Biochemist: The target is an acyl carrier protein from an unclassified Frankia, and the binder is a nanobody.

Target sequence: MSDNSAPDIIEALAAEYSRIKGVRRDLRASDRIVEDLRIDSISAIEMLVRVEELLGISIVADPRIAGLSTIGDILELVAVIRSGAEPTAERTA

Starting nanobody: QVQLVESGGGSVQPGGSLRLSCVVSGYTFSVDAFGWFRQVPGKGLEWVSGIIVGDDYTYYADSVKGRFTISQDNAKNTVYLQMNSLKPEDTAMYYCAAFPPITEGYLPPLYWGKGTQVTVSS

Here is the predicted structure of the unmutated complex.
């Protein structure tokens, strides 16, 4: 399985969600960021930052974060970034 | 049209301090929060700190907790980042960003400044 498997990403998001909200909650791809998870914009950014740290990619600066509404949308964006790009730094290795 | 302009960067020795400023203009509607990000040459963008507009709720990356303090002065439309106990690892281009409110259940686009360079070296 690749480094960016959906279970690994969901687990990283869930860990940060629990830290922010103070409650444990399993996250599902269908969970809506606002309606189901009830988080504000900066908390959503913190969750994305956690995925950036896990995977070593740039997500928050990607203009396509505009329009994300579910955890599944995050997973799809990450997959697109990973499949279509080099690491976030052009010469990190 | 929102514009953000960072300033206060420069060169400092390890253990030193700098205060970054981000002046926000064109701000005619609500923004939920401001944040500071940084980018080391050859690496991706790293989130540093955030502040919710109009209250004391602040956020920090683990790497800067206890050393950096974000604050705001709404009368001057300015966001600050006080950086103490600076380390060579803090060397980066620092960017200020504005976070519009989430509406209709979708994440909004962020607004970015052009950056200010911070260099920590002996």
């Amino acid at each position: 399985m690749s480094d960016n498997s959906a279970p690994d990403i969901i687990e990283a998001l869930a860990a940060e969600y629990s830290r922010i909200k103070g409650v444990r909650r399993d996250l599902r791809a269908s969970d809506r960021i606002v309606e189901d998870l009830r988080i504000d914009s900066i908390s959503a950014i913190e969750m994305l930052v956690r995925v950036e740290e896990l995977l070593g990619i740039s997500i928050v600066a990607d203009p396509r974060i505009a329009g994300l509404s579910t955890i599944g949308d995050i997973l799809e964006l990450v997959a697109v970034i990973r499949s279509g790009a080099e690491p976030t730094a052009e010469r990190t290795a | 049209q929102v514009q953000l302009v960072e300033s206060g960067g420069g060169s400092v020795q390890p253990g030193g301090s700098l205060r970054l400023s981000c002046v926000v203009s064109g701000y005619t509607f609500s923004v939920d929060a401001f944040g500071w990000f940084r980018q080391v040459p050859g690496k991706g963008l790293e989130w540093v700190s955030g502040i919710i507009v109009g209250d004391d709720y602040t956020y920090y990356a683990d790497s800067v907790k206890g050393r950096f303090t974000i604050s705001q002065d709404n009368a001057k439309n300015t966001v600050y980042l006080q950086m103490n106990s600076l380390k060579p690892e803090d060397t980066a281009m620092y960017y200020c960003a504005a976070f519009p409110p989430i509406t209709e259940g979708y994440l909004p686009p962020l607004y970015w400044g052009k950056g200010t360079q911070v260099t920590v070296s002996s």

Where do they meet?

Structural biologist: The site spans helices and loops of the target, including D40, S41, the nonpolar I42 and I45, and the stretch from V60 to S69. Numbering is sequential along each chain, not by an antibody scheme. All structures and effects here are computed predictions, so real binding may differ.

Biochemist: The starting nanobody is our template until a mutant beats it. What about G to S at position 105 with Y to W at position 106?

Structural biologist: In CDR3, G105 grazes target V34, E35, L68 and S69, while Y106 rests on target G67 and S69. Predicted binding is reduced. The mutant cannot be placed reliably, and neither mutation can be singled out.

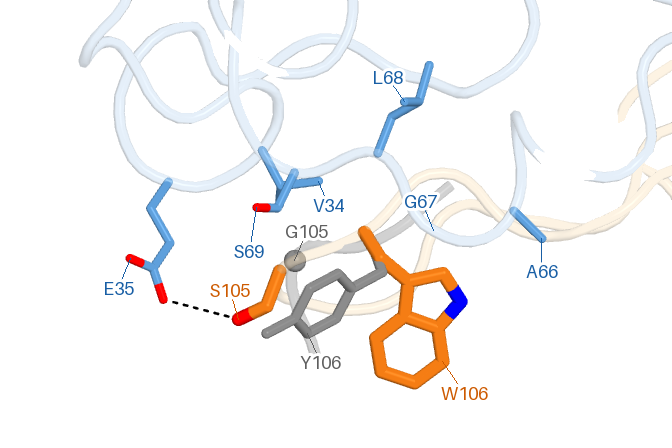
G to S at position 105 and Y to W at position 106, with old side chains gray, new ones orange, and target residues including V34, E35, G67 and S69 blue. Dashes in these pictures mark polar contacts in a single prediction; a bond that most other predictions lack is treated as absent in the text.

Biochemist: And I to M at position 52?

Structural biologist: I52, in CDR2, only brushes target D40 and I42. The modelled interface improves, making this the template. Methionine packs against both residues, probably because its longer, flexible chain reaches further, although binder L110 loses its packing on target I45.

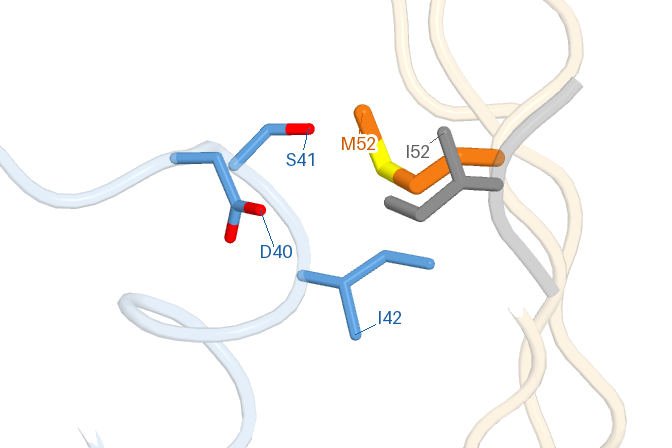
I to M at position 52, beside target D40, S41 and I42.

Biochemist: What about G to S at position 50 plus I to T at position 102?

Structural biologist: G50 in CDR2 lightly touches target I42, and I102 in CDR3 lies against target V34 and S41. Predicted affinity falls, and no dependable pose emerges. Threonine may weaken a nonpolar contact, or serine may crowd its neighbours.

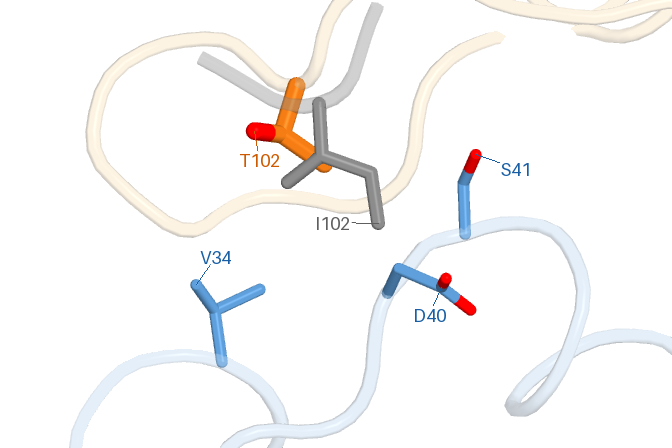
I to T at position 102, near target V34, D40 and S41.

Biochemist: How does F to R at position 99 fare?

Structural biologist: This CDR3 ring sits against target I42 and I45. The predicted effect is strongly negative. There is no trustworthy pose, but burying a charge beside those isoleucines would probably be costly.

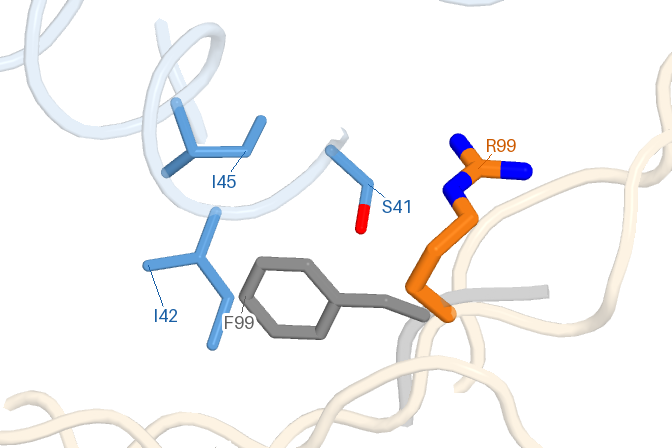
F to R at position 99, overlaid on the template's pose near target S41, I42 and I45.

Biochemist: Take I to Y at position 51 with L to V at position 107.

Structural biologist: I51 in CDR2 grazes target I42. L107 in CDR3 packs against target L68 and makes backbone-to-backbone hydrogen bonds with target G67 and L68. The pair is predicted to diminish binding. The placement becomes uncertain, so contacts cannot tell us why.

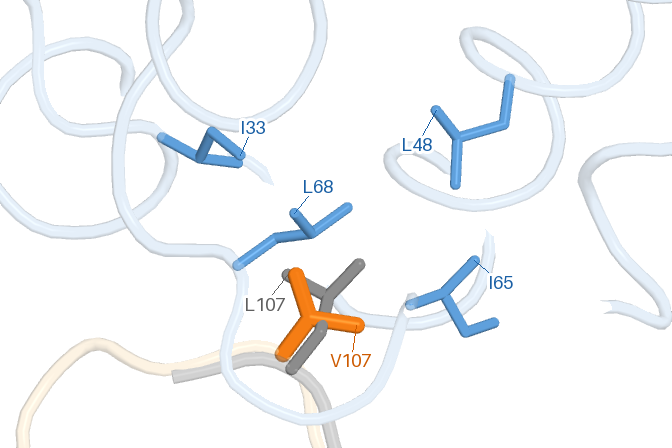
L to V at position 107, among target I33, L48, I65 and L68.

Biochemist: What about E to V at position 104 and P to F at position 109?

Structural biologist: Within CDR3, E104 skims target E35 and P109 rests on target A66. The modelled interface deteriorates. Valine still hardly reaches E35, while phenylalanine packs on target P63 instead of A66. The larger ring may fit the loop less well, though its effect isn't isolated.

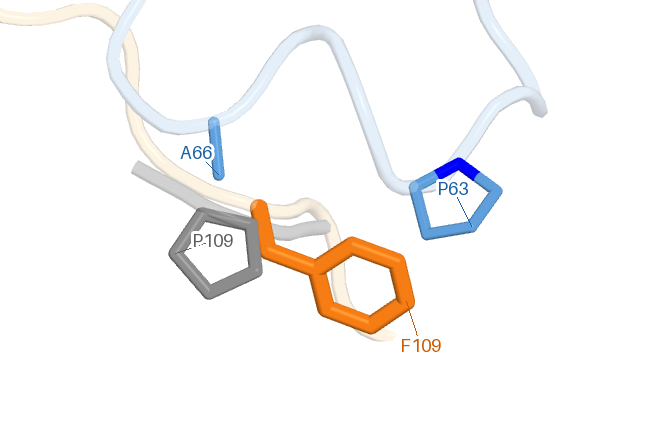
P to F at position 109, by target P63 and A66.

Biochemist: And M to Q at position 52?

Structural biologist: M52 lies against target D40 and I42. Predicted binding is essentially unchanged, so methionine stays. Glutamine keeps the I42 packing and hydrogen-bonds to D40, while binder L107 gains contact with target A44. Reach may matter more than polarity here.

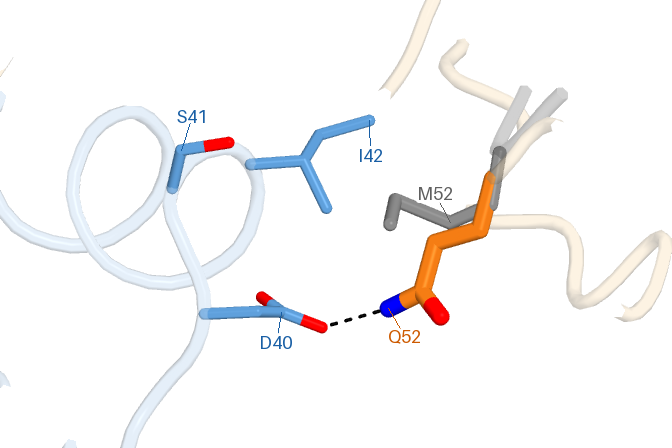
M to Q at position 52, beside target D40, S41 and I42.

Biochemist: What does L to Y at position 107 do?

Structural biologist: L107 pairs its backbone with target G67 and L68 and leans on L68. Predicted affinity falls sharply. No reliable pose results, but tyrosine is plausibly too bulky to fit while preserving that pairing.

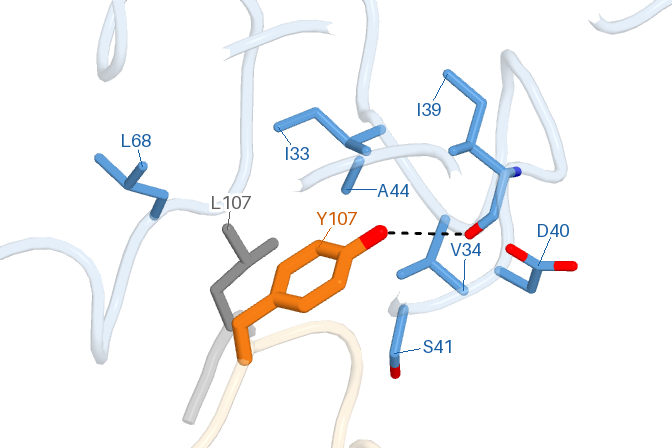
L to Y at position 107, with target residues including I33, V34, A44 and L68.

Biochemist: And L to V at position 107 alone?

Structural biologist: Starting from those same leucine contacts, predicted binding is reduced. Valine retains the hydrogen bonds and the packing on target L68, so it may simply fill the space less fully. Since a pose survives here, tyrosine at position 51 probably contributed to the earlier uncertainty.

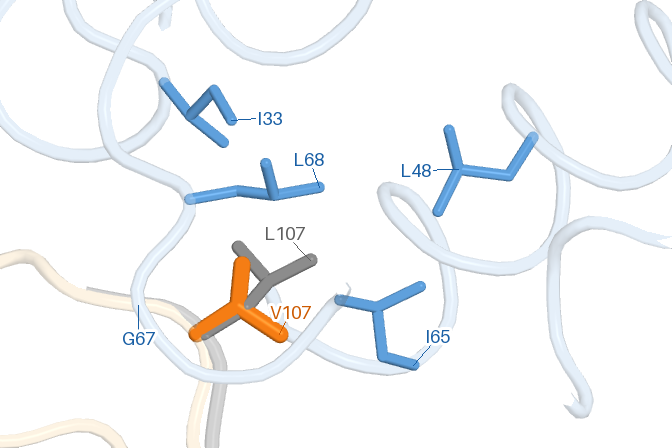
L to V at position 107, near target I33, L48, I65, G67 and L68.

Biochemist: How about E to L at position 104 with G to T at position 105?

Structural biologist: Both brush target E35, and G105 also skims target V34, L68 and S69. The predicted effect is negative, with no convincing placement. Threonine might restrict a turn that glycine permits, but either mutation could be responsible.

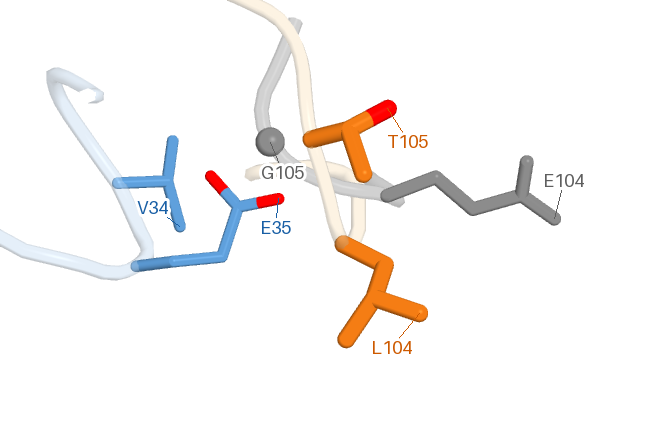
E to L at position 104 and G to T at position 105, near target V34 and E35.

Biochemist: What about P to R at position 108?

Structural biologist: This CDR3 proline makes only glancing contact with target I65 and A66. The mutation is predicted to diminish binding greatly. The pose is unresolved; perhaps proline shapes the loop, or a long, charged chain suits this nonpolar patch poorly.

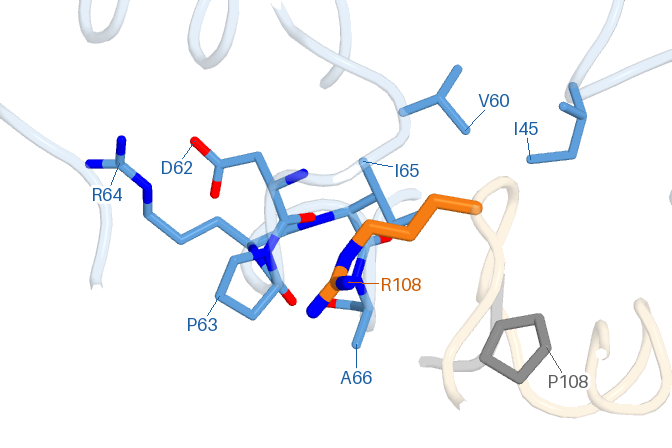
P to R at position 108, overlaid on the template's pose near target I45, V60, I65 and A66.

Biochemist: Consider D to E at position 32 with Y to L at position 59.

Structural biologist: D32 in CDR1 hydrogen-bonds to target S41. Y59 in CDR2 hydrogen-bonds to target D40 and rests on target I42. Predicted affinity holds about level, and the template stays.

Glutamate keeps the S41 bond but approaches the like-charged D40. Leucine loses the D40 bond and packs on target I42 and E46. Elsewhere, binder L45 gains a backbone hydrogen bond to target S58 and binder Y57 meets target I42, but binder D62 nears the acidic target E53 and binder W112 loses target V60. The gains and losses may cancel.

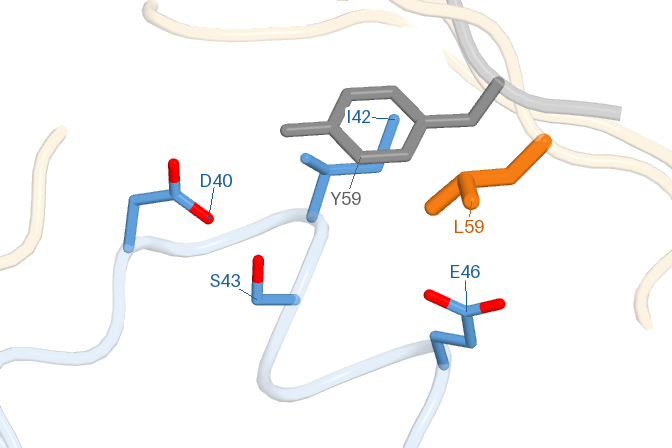
Y to L at position 59, by target D40, I42, S43 and E46.

Biochemist: And G to I at position 105?

Structural biologist: G105 lightly touches target V34, E35, L68 and S69. The modelled interface deteriorates. Despite its size, isoleucine only grazes E35, L68 and S69. Glycine's backbone freedom seems useful, which would also fit the paired mutants that replaced it.

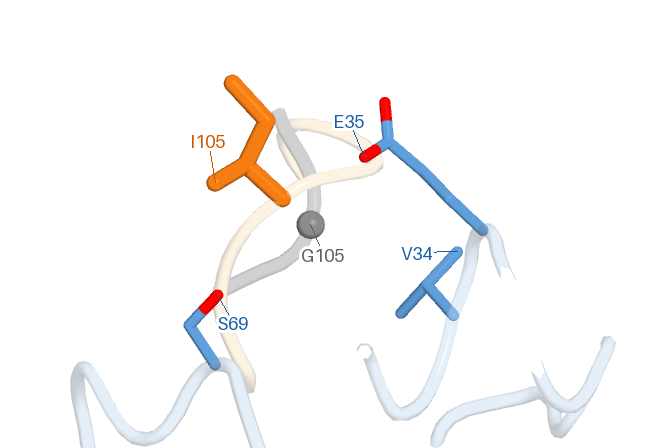
G to I at position 105, near target V34, E35 and S69.

Biochemist: What about Y to R at position 106 with P to K at position 109?

Structural biologist: Y106 lies on target G67 and S69, and P109 on target A66. Predicted affinity rises, and both mutations join M52 in the template. Arginine packs against G67, lysine brushes target P63, I65 and A66, and binder L107 gains packing on target A44. Those contacts hardly explain the gain. Positive charge may suit this acidic target, but neither mutation can take sole credit.

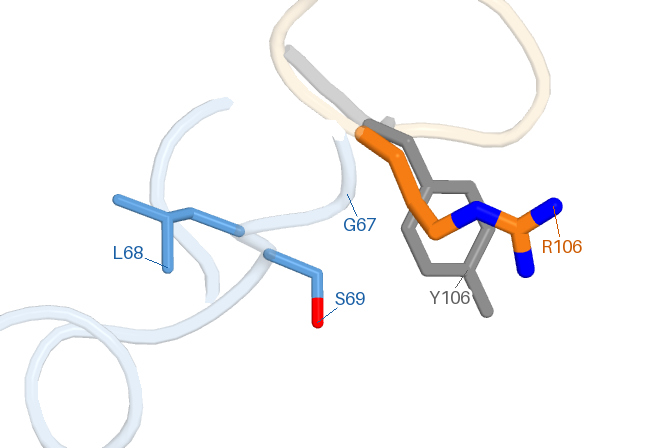
Y to R at position 106, beside target G67, L68 and S69.

Biochemist: How does F to Y at position 34 fare?

Structural biologist: Binder F34, in CDR1, scarcely reaches target I42. The predicted effect is neutral, so phenylalanine is kept. Tyrosine's contact is just as faint, and binder F37 loses its packing on target V60. The hydroxyl apparently finds no partner on the target.

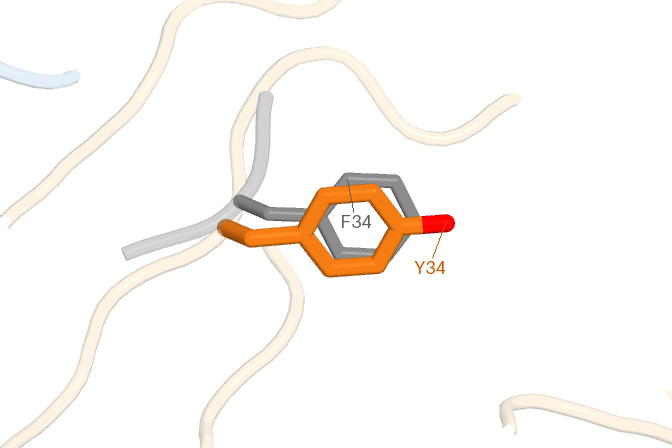
F to Y at position 34, with no target residue close enough to be drawn.

Biochemist: And F to I at position 99?

Structural biologist: In this template, F99 presses against target S41, I42 and I45. The mutation is predicted to boost binding, and it is carried forward. Isoleucine only grazes those residues, so extra contact isn't the explanation. It may relieve crowding while staying nonpolar, which arginine would not do.

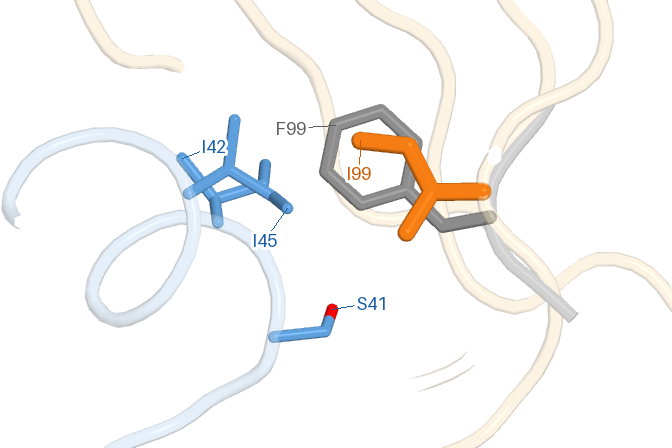
F to I at position 99, near target S41, I42 and I45.

Biochemist: What about P to Y at position 108 with L to W at position 110?

Structural biologist: P108 skims target I65 and A66, and L110, also in CDR3, again rests on target I45. The modelled interface deteriorates severely. Tyrosine's contacts remain slight, while tryptophan spans target I45, V60 and I65. Binder D32 gains packing on target S41, but binder I102, L107 and K109 lose theirs on target S41, I33 and P63, respectively. The added bulk may displace CDR3.

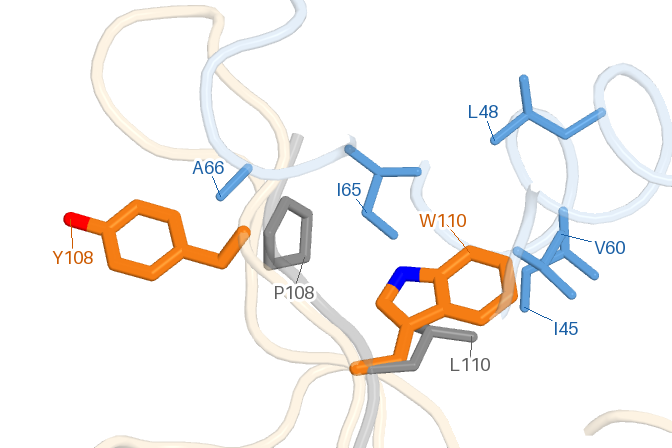
P to Y at position 108 and L to W at position 110, among target I45, L48, V60, I65 and A66.

Biochemist: And L to F at position 110?

Structural biologist: L110 sits against target I45. Predicted binding is greatly reduced. Phenylalanine keeps that contact and adds target I65, while binder K109 loses its packing on target P63. The contacts don't account for so large a drop, though a rigid ring may fit poorly here.

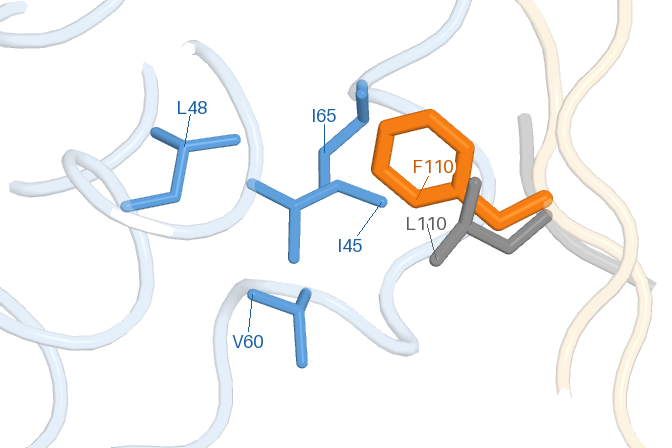
L to F at position 110, near target I45, L48, V60 and I65.

Biochemist: Which design comes out best overall?

Structural biologist: The one combining I to M at position 52, F to I at position 99, Y to R at position 106 and P to K at position 109. Its predicted binding is greatly improved over the start, although confidence in the interface is only moderate.

Final nanobody: QVQLVESGGGSVQPGGSLRLSCVVSGYTFSVDAFGWFRQVPGKGLEWVSGIMVGDDYTYYADSVKGRFTISQDNAKNTVYLQMNSLKPEDTAMYYCAAIPPITEGRLPKLYWGKGTQVTVSS

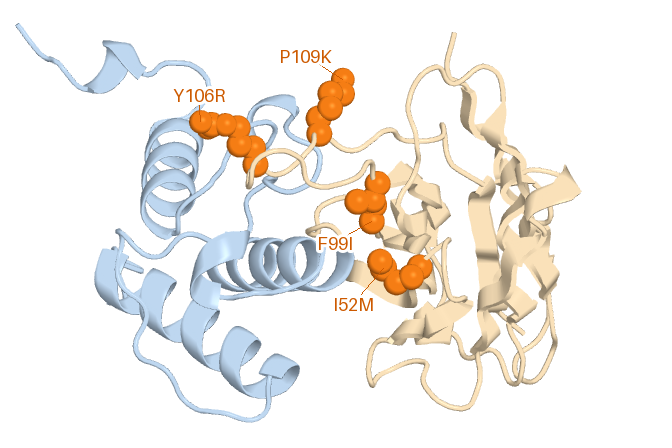
The whole final complex, with the target pale blue, the binder pale orange and the side chains that differ from the start as orange spheres.

Biochemist: So what does this target want from a binder?

Structural biologist: The predictions favor well-sized nonpolar contacts edged with hydrogen bonds. Binder A33, M52 and Y59 cover target I42, binder F37 and L110 meet target I45, and binder I102 meets target V34. Framework W47 rests on target E46 and V49, and framework W112 on target V60 and A61. Binder D32 and Y59 hydrogen-bond to target S41 and D40, respectively. Binder L107 pairs with the backbone of target G67 and L68, and binder R106 also bonds to the G67 backbone.

In the nanobody, they favor a long, flexible chain at 52, a modest nonpolar one at 99, glycine at 105, proline at 108, leucines at 107 and 110, and R106 together with K109. They argue against arginine at 99 or 108, bulk at 105, valine at 107, and aromatic rings at 107 or 110, even where a ring adds contacts.